# Mutations in a minibinder against an Anaerococcus MarR regulator

The target was a MarR-family transcriptional regulator from Anaerococcus.

Target sequence: MNKKNKDNILAEIVKKTKLHFFRSVFKNYQASSLSLGDSMTLEVIEYLESPSINDLVKFLYMSQPNVSYRINILQKKGYITKIKSMEDARITHIVLTDKYFSYKRKKNELTARVLRNVEDKLDKEEREYLYDNLDLVNRELEKELREFLK

Starting binder: GDEEEEYFEFERSFVKEIIDNAIKKYEDTDPELVEILKELREQAEKAKTILELDVVLAAYPLAV

Computed backbone of the complex, before any changes:
Amino acid sequence: MNKKNKDNILAEIVKKTKLHFFRSVFKNYQASSLSLGDSMTLEVIEYLESPSINDLVKFLYMSQPNVSYRINILQKKGYITKIKSMEDARITHIVLTDKYFSYKRKKNELTARVLRNVEDKLDKEEREYLYDNLDLVNRELEKELREFLK
Amino acid sequence: GDEEEEYFEFERSFVKEIIDNAIKKYEDTDPELVEILKELREQAEKAKTILELDVVLAAYPLAV
Repeated sequence: MNKKNKDNILAEIVKKTKLHFFRSVFKNYQASSLSLGDSMTLEVIEYLESPSINDLVKFLYMSQPNVSYRINILQKKGYITKIKSMEDARITHIVLTDKYFSYKRKKNELTARVLRNVEDKLDKEEREYLYDNLDLVNRELEKELREFLK
Repeated sequence: GDEEEEYFEFERSFVKEIIDNAIKKYEDTDPELVEILKELREQAEKAKTILELDVVLAAYPLAV
């Protein structure tokens, strides 16, 4: 039962984003050379902000050999580099490359298009109000994600 | 090549491990979900392409 519900517009936005994601999985995968597993791992690396290998093992619930193999694949594909910690050379940090951010821009085409269309309907003051409220929503989602990952 | 086959088998293993962890999580509480997960696992076993594995992995969030 589809309901127009003003009370939870965020849930409707998330639903439409999910539907678009699933449709795009079936439509075209050879454009990026990345598997879905590759893509998910890159999103985690971005979220964790230059994680160590051990940080990824904990977040992904995967063995260290599996994480290390994935990281080597992503490095060979040019999406990340490895940097040894200056404080402890046994620790390797994963850093995203410009190639990743170019890929990310293409992947975000839907949301960029939606945002641009909304902005075109707003004046300067209304745009600032929009950005402030979207930032508030994003910060609340971040809090929920952090609680889930504990 | 050998590298392509190795990558494919890694992706299959990755998808199966995600599903197996979910089966373990729900085996005592949600038998209908576990049956759906077992079907997804079988699809991963039978997959011949990265696209087929991606379809299996993408279907997982819909089930959960």

No measurements entered this document; all structures and effects were predicted.

## Round 1: Phe10Leu + Asp54Tyr

The Phe10Leu + Asp54Tyr mutant looked like a large step backward in predicted binding from the starting design, which remained the current lead. In the binder's first helix, Phe10 had packed against target Asn66, Tyr69, Arg70 and Ile73. In its third, Asp54 had hydrogen-bonded to the target backbone at Leu36. The variant could not be placed reliably, perhaps because leucine covered less surface or tyrosine crowded that backbone.

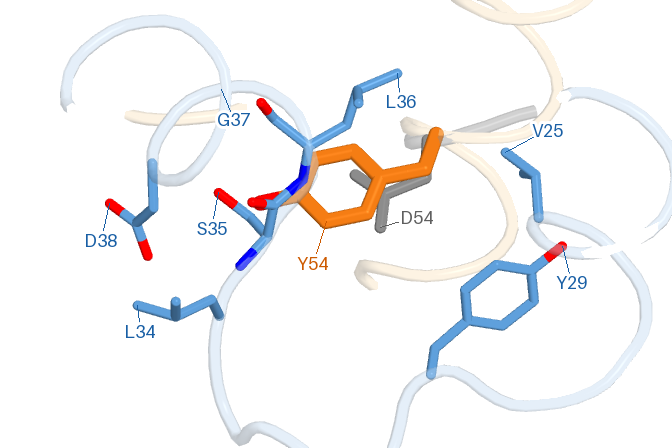
Asp54Tyr overlaid on the earlier pose near target Ser35 and Leu36, with the old side chain gray, the new one orange and target residues blue. Each close-up shows one of several predicted models, with close polar atoms joined by dashes; the text follows the consensus of the predictions, so the two can differ.

## Round 2: Glu11Lys + Asn21Gln

For Glu11Lys + Asn21Gln, predicted binding was far weaker than that of the current lead. Binder Glu11 had formed a salt bridge with target Arg70 and a hydrogen bond with Ser35, despite lying near the like-charged Asp38. Binder Asn21 had only grazed target Tyr61. No dependable complex emerged, possibly because lysine turned the attraction to Arg70 into repulsion.

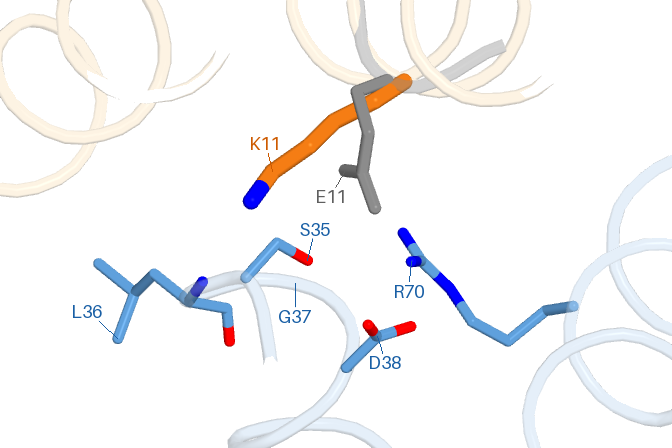
Glu11Lys overlaid on the earlier pose beside target Ser35, Asp38 and Arg70.

## Round 3: Tyr7Leu + Phe10Val

Tyr7Leu + Phe10Val amounted to a major downgrade in computed binding. Binder Tyr7 had hydrogen-bonded to target Ser35, Asp38 and Lys77, and both aromatic rings had rested on target Ile73. The variant's position was uncertain; shrinking two neighboring side chains at once may have left too little to hold the first helix.

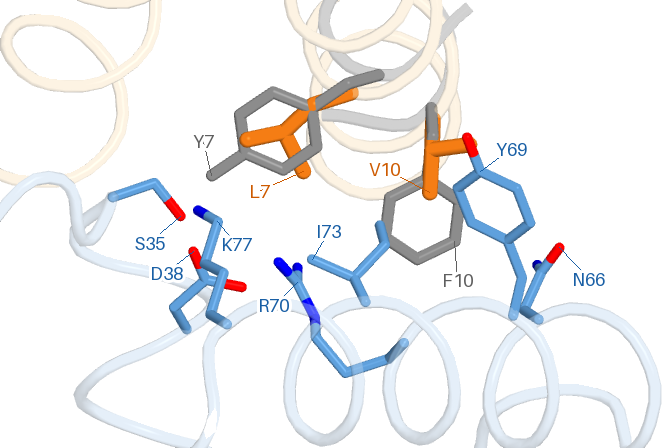
Tyr7Leu + Phe10Val overlaid on the earlier pose near target Asp38, Tyr69 and Ile73.

## Round 4: Glu11Trp + Ala58Trp

Modeling suggested that, upon Glu11Trp + Ala58Trp, the binder lost much of its affinity. Tryptophan could not reproduce the salt bridge from binder Glu11 to target Arg70. Ala58, in the third helix, had sat against target Phe22 and Val25, where a large ring may not have fitted. No reliable pose was available to separate these explanations.

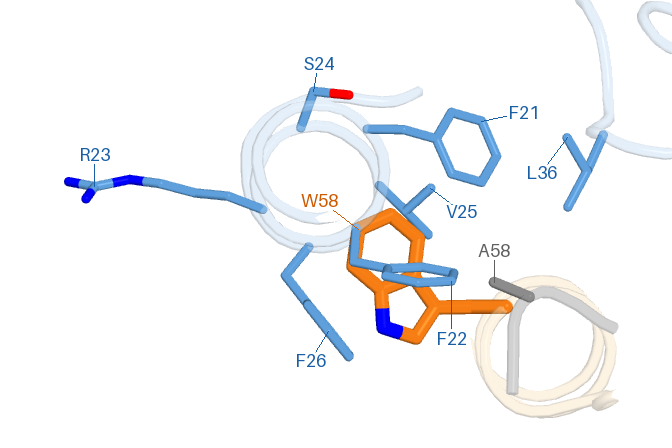
Ala58Trp overlaid on the earlier pose among target Phe22, Val25 and Phe26.

## Round 5: Phe14Trp + Thr49Asn

With Phe14Trp + Thr49Asn, the design was predicted to bind much more tightly, and it became the current lead. Binder Phe14 had touched target Gly37 and Met62, whereas Trp14 reached Leu60, Met62, Asn66 and Arg70. Binder loop position 49 made no lasting contact either way, so the broader ring was the likelier cause, although it was not tested alone. Elsewhere, binder Glu6 gained a hydrogen bond to target Tyr69, binder Pro61 met target Phe22, and binder Val55 left target Phe26.

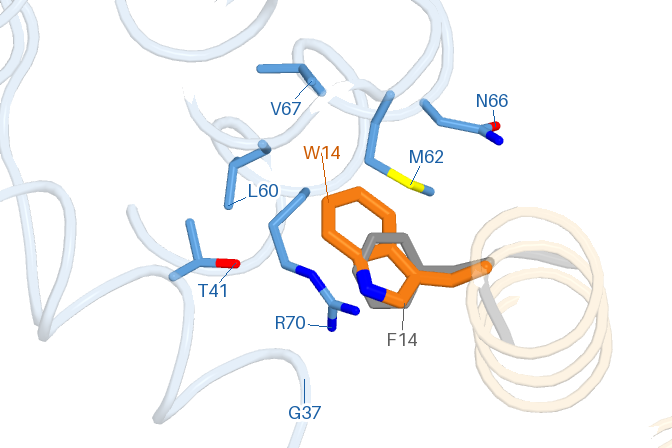
Phe14Trp beside target Leu60, Met62, Asn66 and Arg70.

## Round 6: Glu6Ala + Asp54Asn

The Glu6Ala + Asp54Asn mutant looked like a large step backward in modeled affinity. Binder Ala6 lost the hydrogen bond and most of the packing with target Tyr69. Binder Asn54 kept the backbone bond to target Leu36 but left Ser35. Binder Trp14 also lost target Leu60, Asn66 and Arg70 while gaining Gly37, suggesting that the interface had shifted.

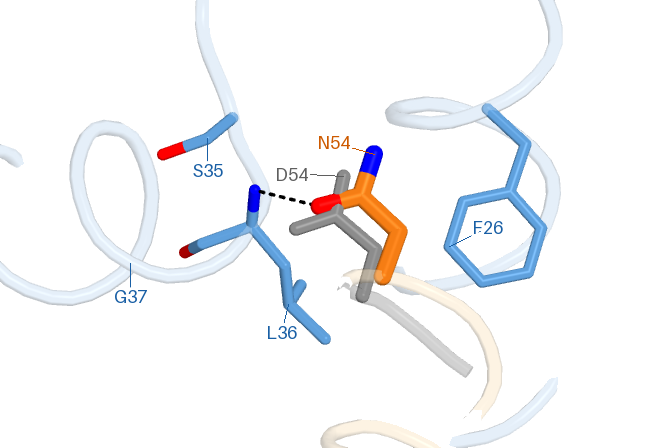
Asp54Asn beside target Phe26, Ser35 and Leu36.

## Round 7: Glu6Ile + Ala58Leu

Binding of the Glu6Ile + Ala58Leu variant was computed to be far weaker than that of the current lead. Binder Ile6, unable to hydrogen-bond through its side chain, scarcely reached target Tyr69. Binder Leu58 added target Leu36 to its Phe22 contact, but binder Asp54 lost target Phe26 and Ser35, and binder Pro61 lost Phe22. The extra bulk may have pushed the third helix outward.

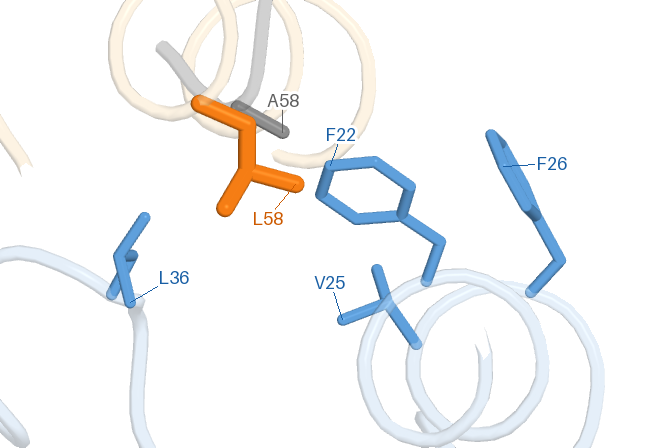
Ala58Leu beside target Phe22, Phe26 and Leu36.

## Round 8: Glu17Met + Asn21Glu

Glu17Met + Asn21Glu was a severe downgrade to predicted binding. In the current lead, binder Glu17 hydrogen-bonded to target Asn66 and the Ser63 backbone, and binder Asn21 to the backbone of target Tyr61. Methionine is a poor hydrogen-bond partner and glutamate lacks asparagine's donor group, which may explain why no trustworthy pose was found.

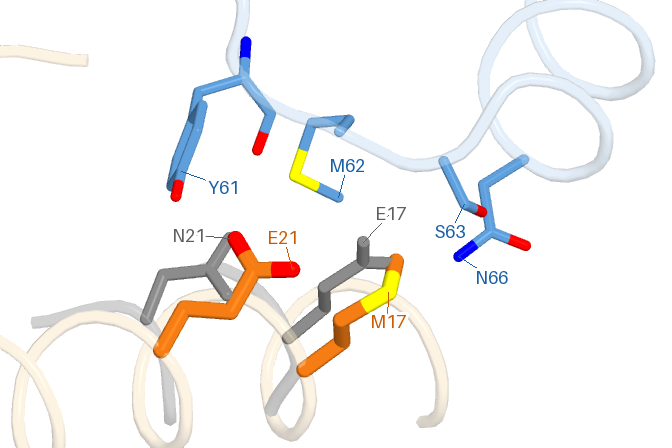
Glu17Met + Asn21Glu overlaid on the earlier pose near target Tyr61, Ser63 and Asn66.

## Round 9: Phe10Ser + Glu17Asn + Ala58Met + Pro61Arg

Modeling suggested that Phe10Ser + Glu17Asn + Ala58Met + Pro61Arg cost the binder much of its affinity. The first helix gave up the ring that lay on target Tyr69 and Ile73 and the carboxylate that bonded to Asn66. In the third, two compact residues touching target Phe22 became long ones, one of them charged. The complex was left unresolved, and no single mutation could be blamed.

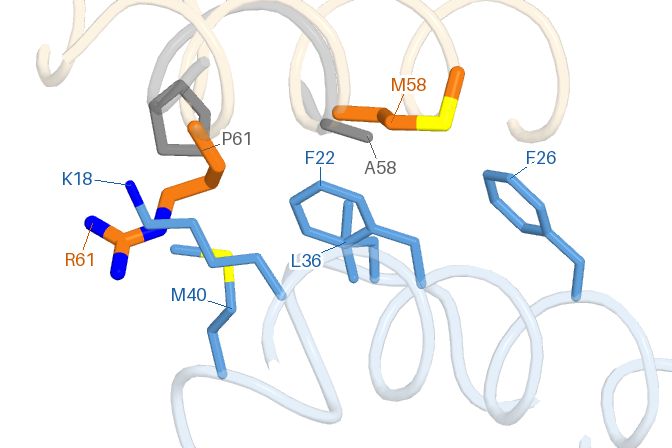
Pro61Arg + Ala58Met near target Lys18, Phe22 and Met40.

## Round 10: Ile50Val + Pro61Leu

Ile50Val + Pro61Leu produced a far tighter predicted binder, which became the current lead. Binder Val50 kept target Tyr29 but released Ser35. Binder Leu61 packed on target Met40 as well as Phe22, and its backbone hydrogen-bonded to target Lys18. Neighboring binder Leu62 gained target Leu19 and Phe22. Leucine plausibly filled this hydrophobic patch better than proline and favored a regular helix end, though its effect was not isolated.

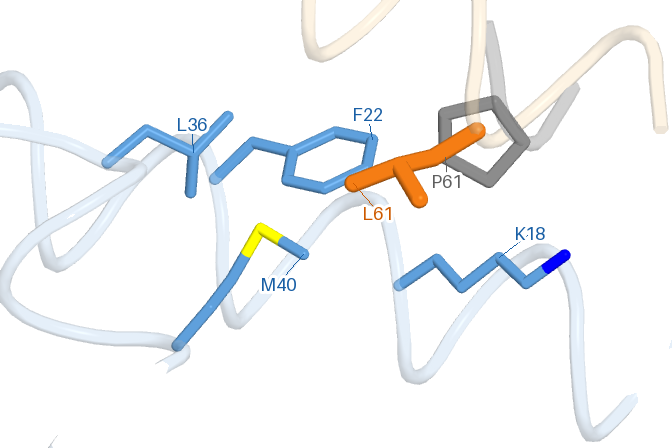
Pro61Leu beside target Lys18, Phe22 and Met40.

## Round 11: Ile18Glu + Asp54Glu

The Ile18Glu + Asp54Glu mutant looked like a marked step backward in computed affinity. Binder Glu18 lost the packing that isoleucine had made on target Met62, consistent with a charge being unsuited to that nonpolar surface. Binder Glu54 retained all of aspartate's contacts. Elsewhere, binder Trp14 lost target Asn66 and Arg70, and binder Glu6 lost its bond to target Tyr69.

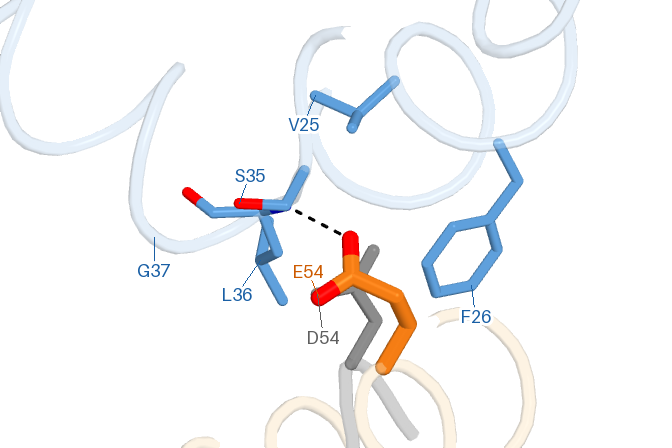
Asp54Glu beside target Phe26, Ser35 and Leu36.

## Round 12: Ile18Met + Leu62Met

For Ile18Met + Leu62Met, predicted binding was on par with that of the current lead, which was retained. Binder Met18 reached target Met40 in addition to Met62. The binder's own Met62 added target Lys15 to existing contacts with Lys18, Leu19 and Phe22. Both sites appeared to accept a flexible nonpolar chain, but the added contacts brought no clear benefit.

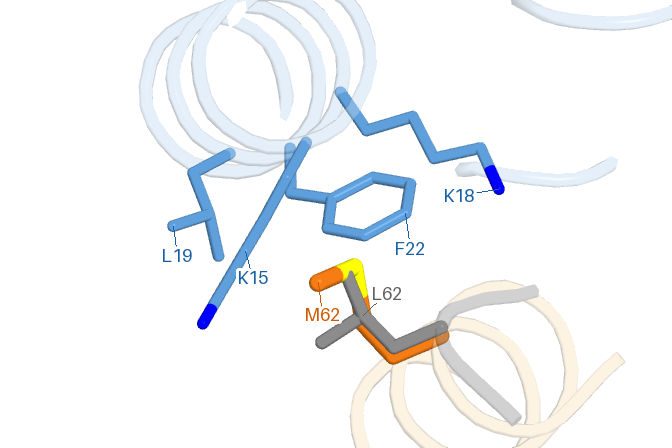
Leu62Met beside target Lys15, Lys18, Leu19 and Phe22.

## Round 13: Phe10Val + Trp14Phe + Asp54Asn + Leu57Met

Phe10Val + Trp14Phe + Asp54Asn + Leu57Met was a downgrade to modeled binding. Binder Val10 lost target Asn66 and Arg70, while binder Phe14 lost target Leu60 and Asn66 but gained Met40. Binder Asn54 kept its backbone bond with less packing, and binder Met57 matched leucine's contacts with target Leu36 and Met40. Binder Glu6 left target Tyr69 and displaced binder Glu3 as the partner of target Lys76. Reduced coverage by the first helix probably contributed.

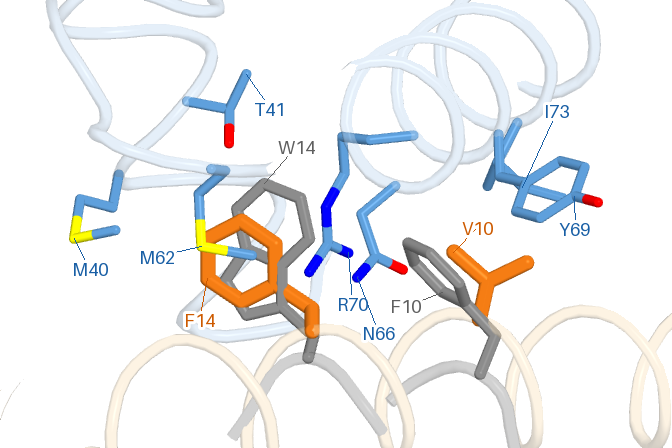
Trp14Phe + Phe10Val near target Met62, Asn66, Tyr69 and Arg70.

## Round 14: Glu3Asp + Tyr7Ile

Modeling suggested that, upon Glu3Asp + Tyr7Ile, the binder roughly retained its affinity, and the current lead stood. The shorter binder Asp3 lost the salt bridge to target Lys76. Binder Ile7 still packed on target Ile73 but gave up the hydrogen bonds to Ser35, Asp38 and Lys77. These polar contacts thus seemed dispensable, perhaps because water could replace them.

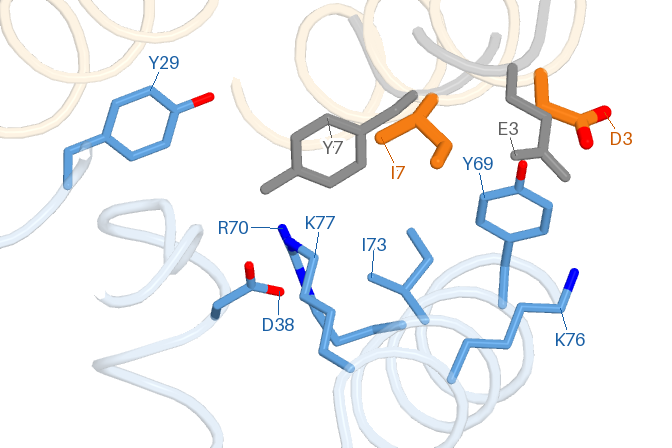
Tyr7Ile + Glu3Asp near target Asp38, Ile73, Lys76 and Lys77.

## Round 15: Ile18Trp + Asn21Tyr

With Ile18Trp + Asn21Tyr, the design was predicted to bind about as tightly as the current lead and was not carried forward. Binder Trp18 spread across target Met40, Leu60 and Met62 and hydrogen-bonded to the Leu60 backbone. Binder Tyr21 packed on target Tyr61 but lost the bond to its backbone. Binder Trp14 gained target Val67, while binder Leu57 lost target Met40, so gains and losses may have canceled.

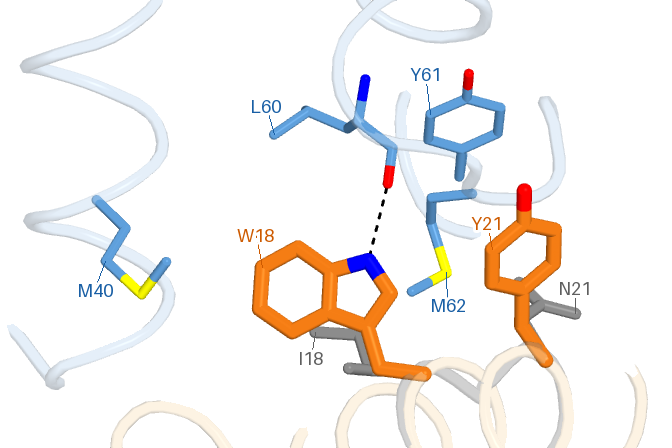
Ile18Trp + Asn21Tyr beside target Met40, Leu60, Tyr61 and Met62.

## Round 16: Glu3His + Glu11Met + Glu17Tyr + Leu61Val

The Glu3His + Glu11Met + Glu17Tyr + Leu61Val mutant looked like a large step backward in predicted binding. It removed the binder carboxylates paired with target Lys76, Arg70, Ser63 and Asn66, and shortened the side chain on target Phe22 and Met40. Its placement was unreliable. Since the Lys76 bridge had seemed expendable in round 14, the other three mutations were the likelier causes.

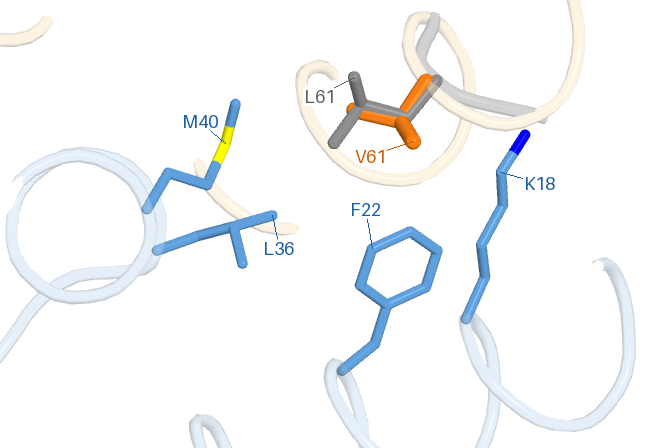
Leu61Val overlaid on the earlier pose near target Lys18, Phe22 and Met40.

## Round 17: Glu5Gln + Ile18Met + Ala22Gly + Ile36Lys

Binding of the Glu5Gln + Ile18Met + Ala22Gly + Ile36Lys variant was computed to be stronger than that of the current lead, which it replaced. Binder Met18 again added target Met40 to its Met62 contact. Binder positions 5 and 22 in the first helix and 36 in the second made no persistent contact before or after. Because Ile18Met had also appeared in the neutral round 12, contacts alone did not explain the gain.

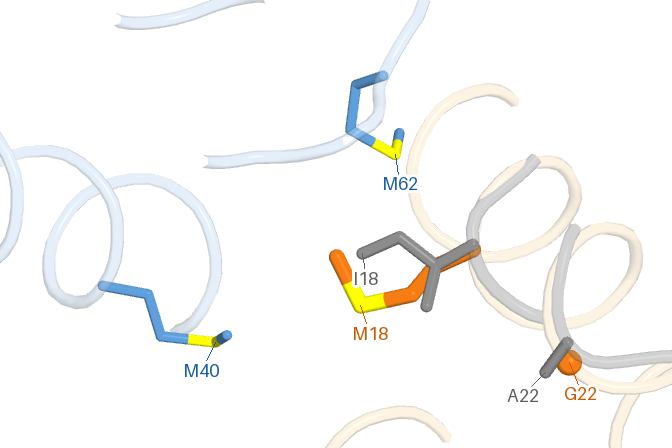
Ile18Met + Ala22Gly with target Met40 and Met62.

## Final design

The best design combined the mutations of rounds 5, 10 and 17. It had a confidently modeled interface and was predicted to bind far better than the starting design.

Final binder: GDEEQEYFEFERSWVKEMIDNGIKKYEDTDPELVEKLKELREQAEKAKNVLELDVVLAAYLLAV

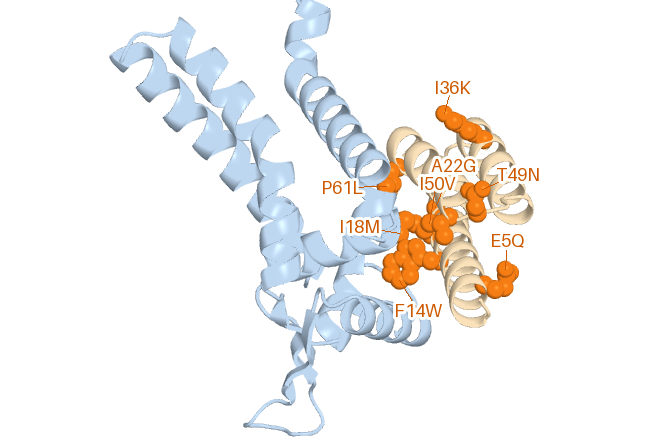
The final complex, with the target pale blue, the binder pale orange and side chains differing from the start shown as orange spheres.

## What the predictions favored

In the binder's first helix, the predictions favored large aromatic side chains: Phe10 against target Tyr69 and Ile73, and Trp14 against target Met62, Asn66 and Arg70. Position 18 suited a hydrophobic residue near target Met40 and Met62. Around this core, the best designs kept Glu6 for target Tyr69, Glu11 for target Arg70, and Glu17 for target Ser63 and Asn66.

In the third helix, they favored Asp54 at the backbone of target Leu36, a small Ala58 against target Phe22, and nonpolar residues at binder positions 57, 61 and 62, notably Leu61 on target Phe22 and Met40. Binder positions 3, 7, 21 and 62 tolerated some substitution.

The changes to avoid were shrinking binder position 10 or 14, replacing Glu6, Glu11, Glu17 or Asp54, placing a charge at 18, and enlarging Ala58. Each was tested only alongside other mutations, so these preferences remained inferences.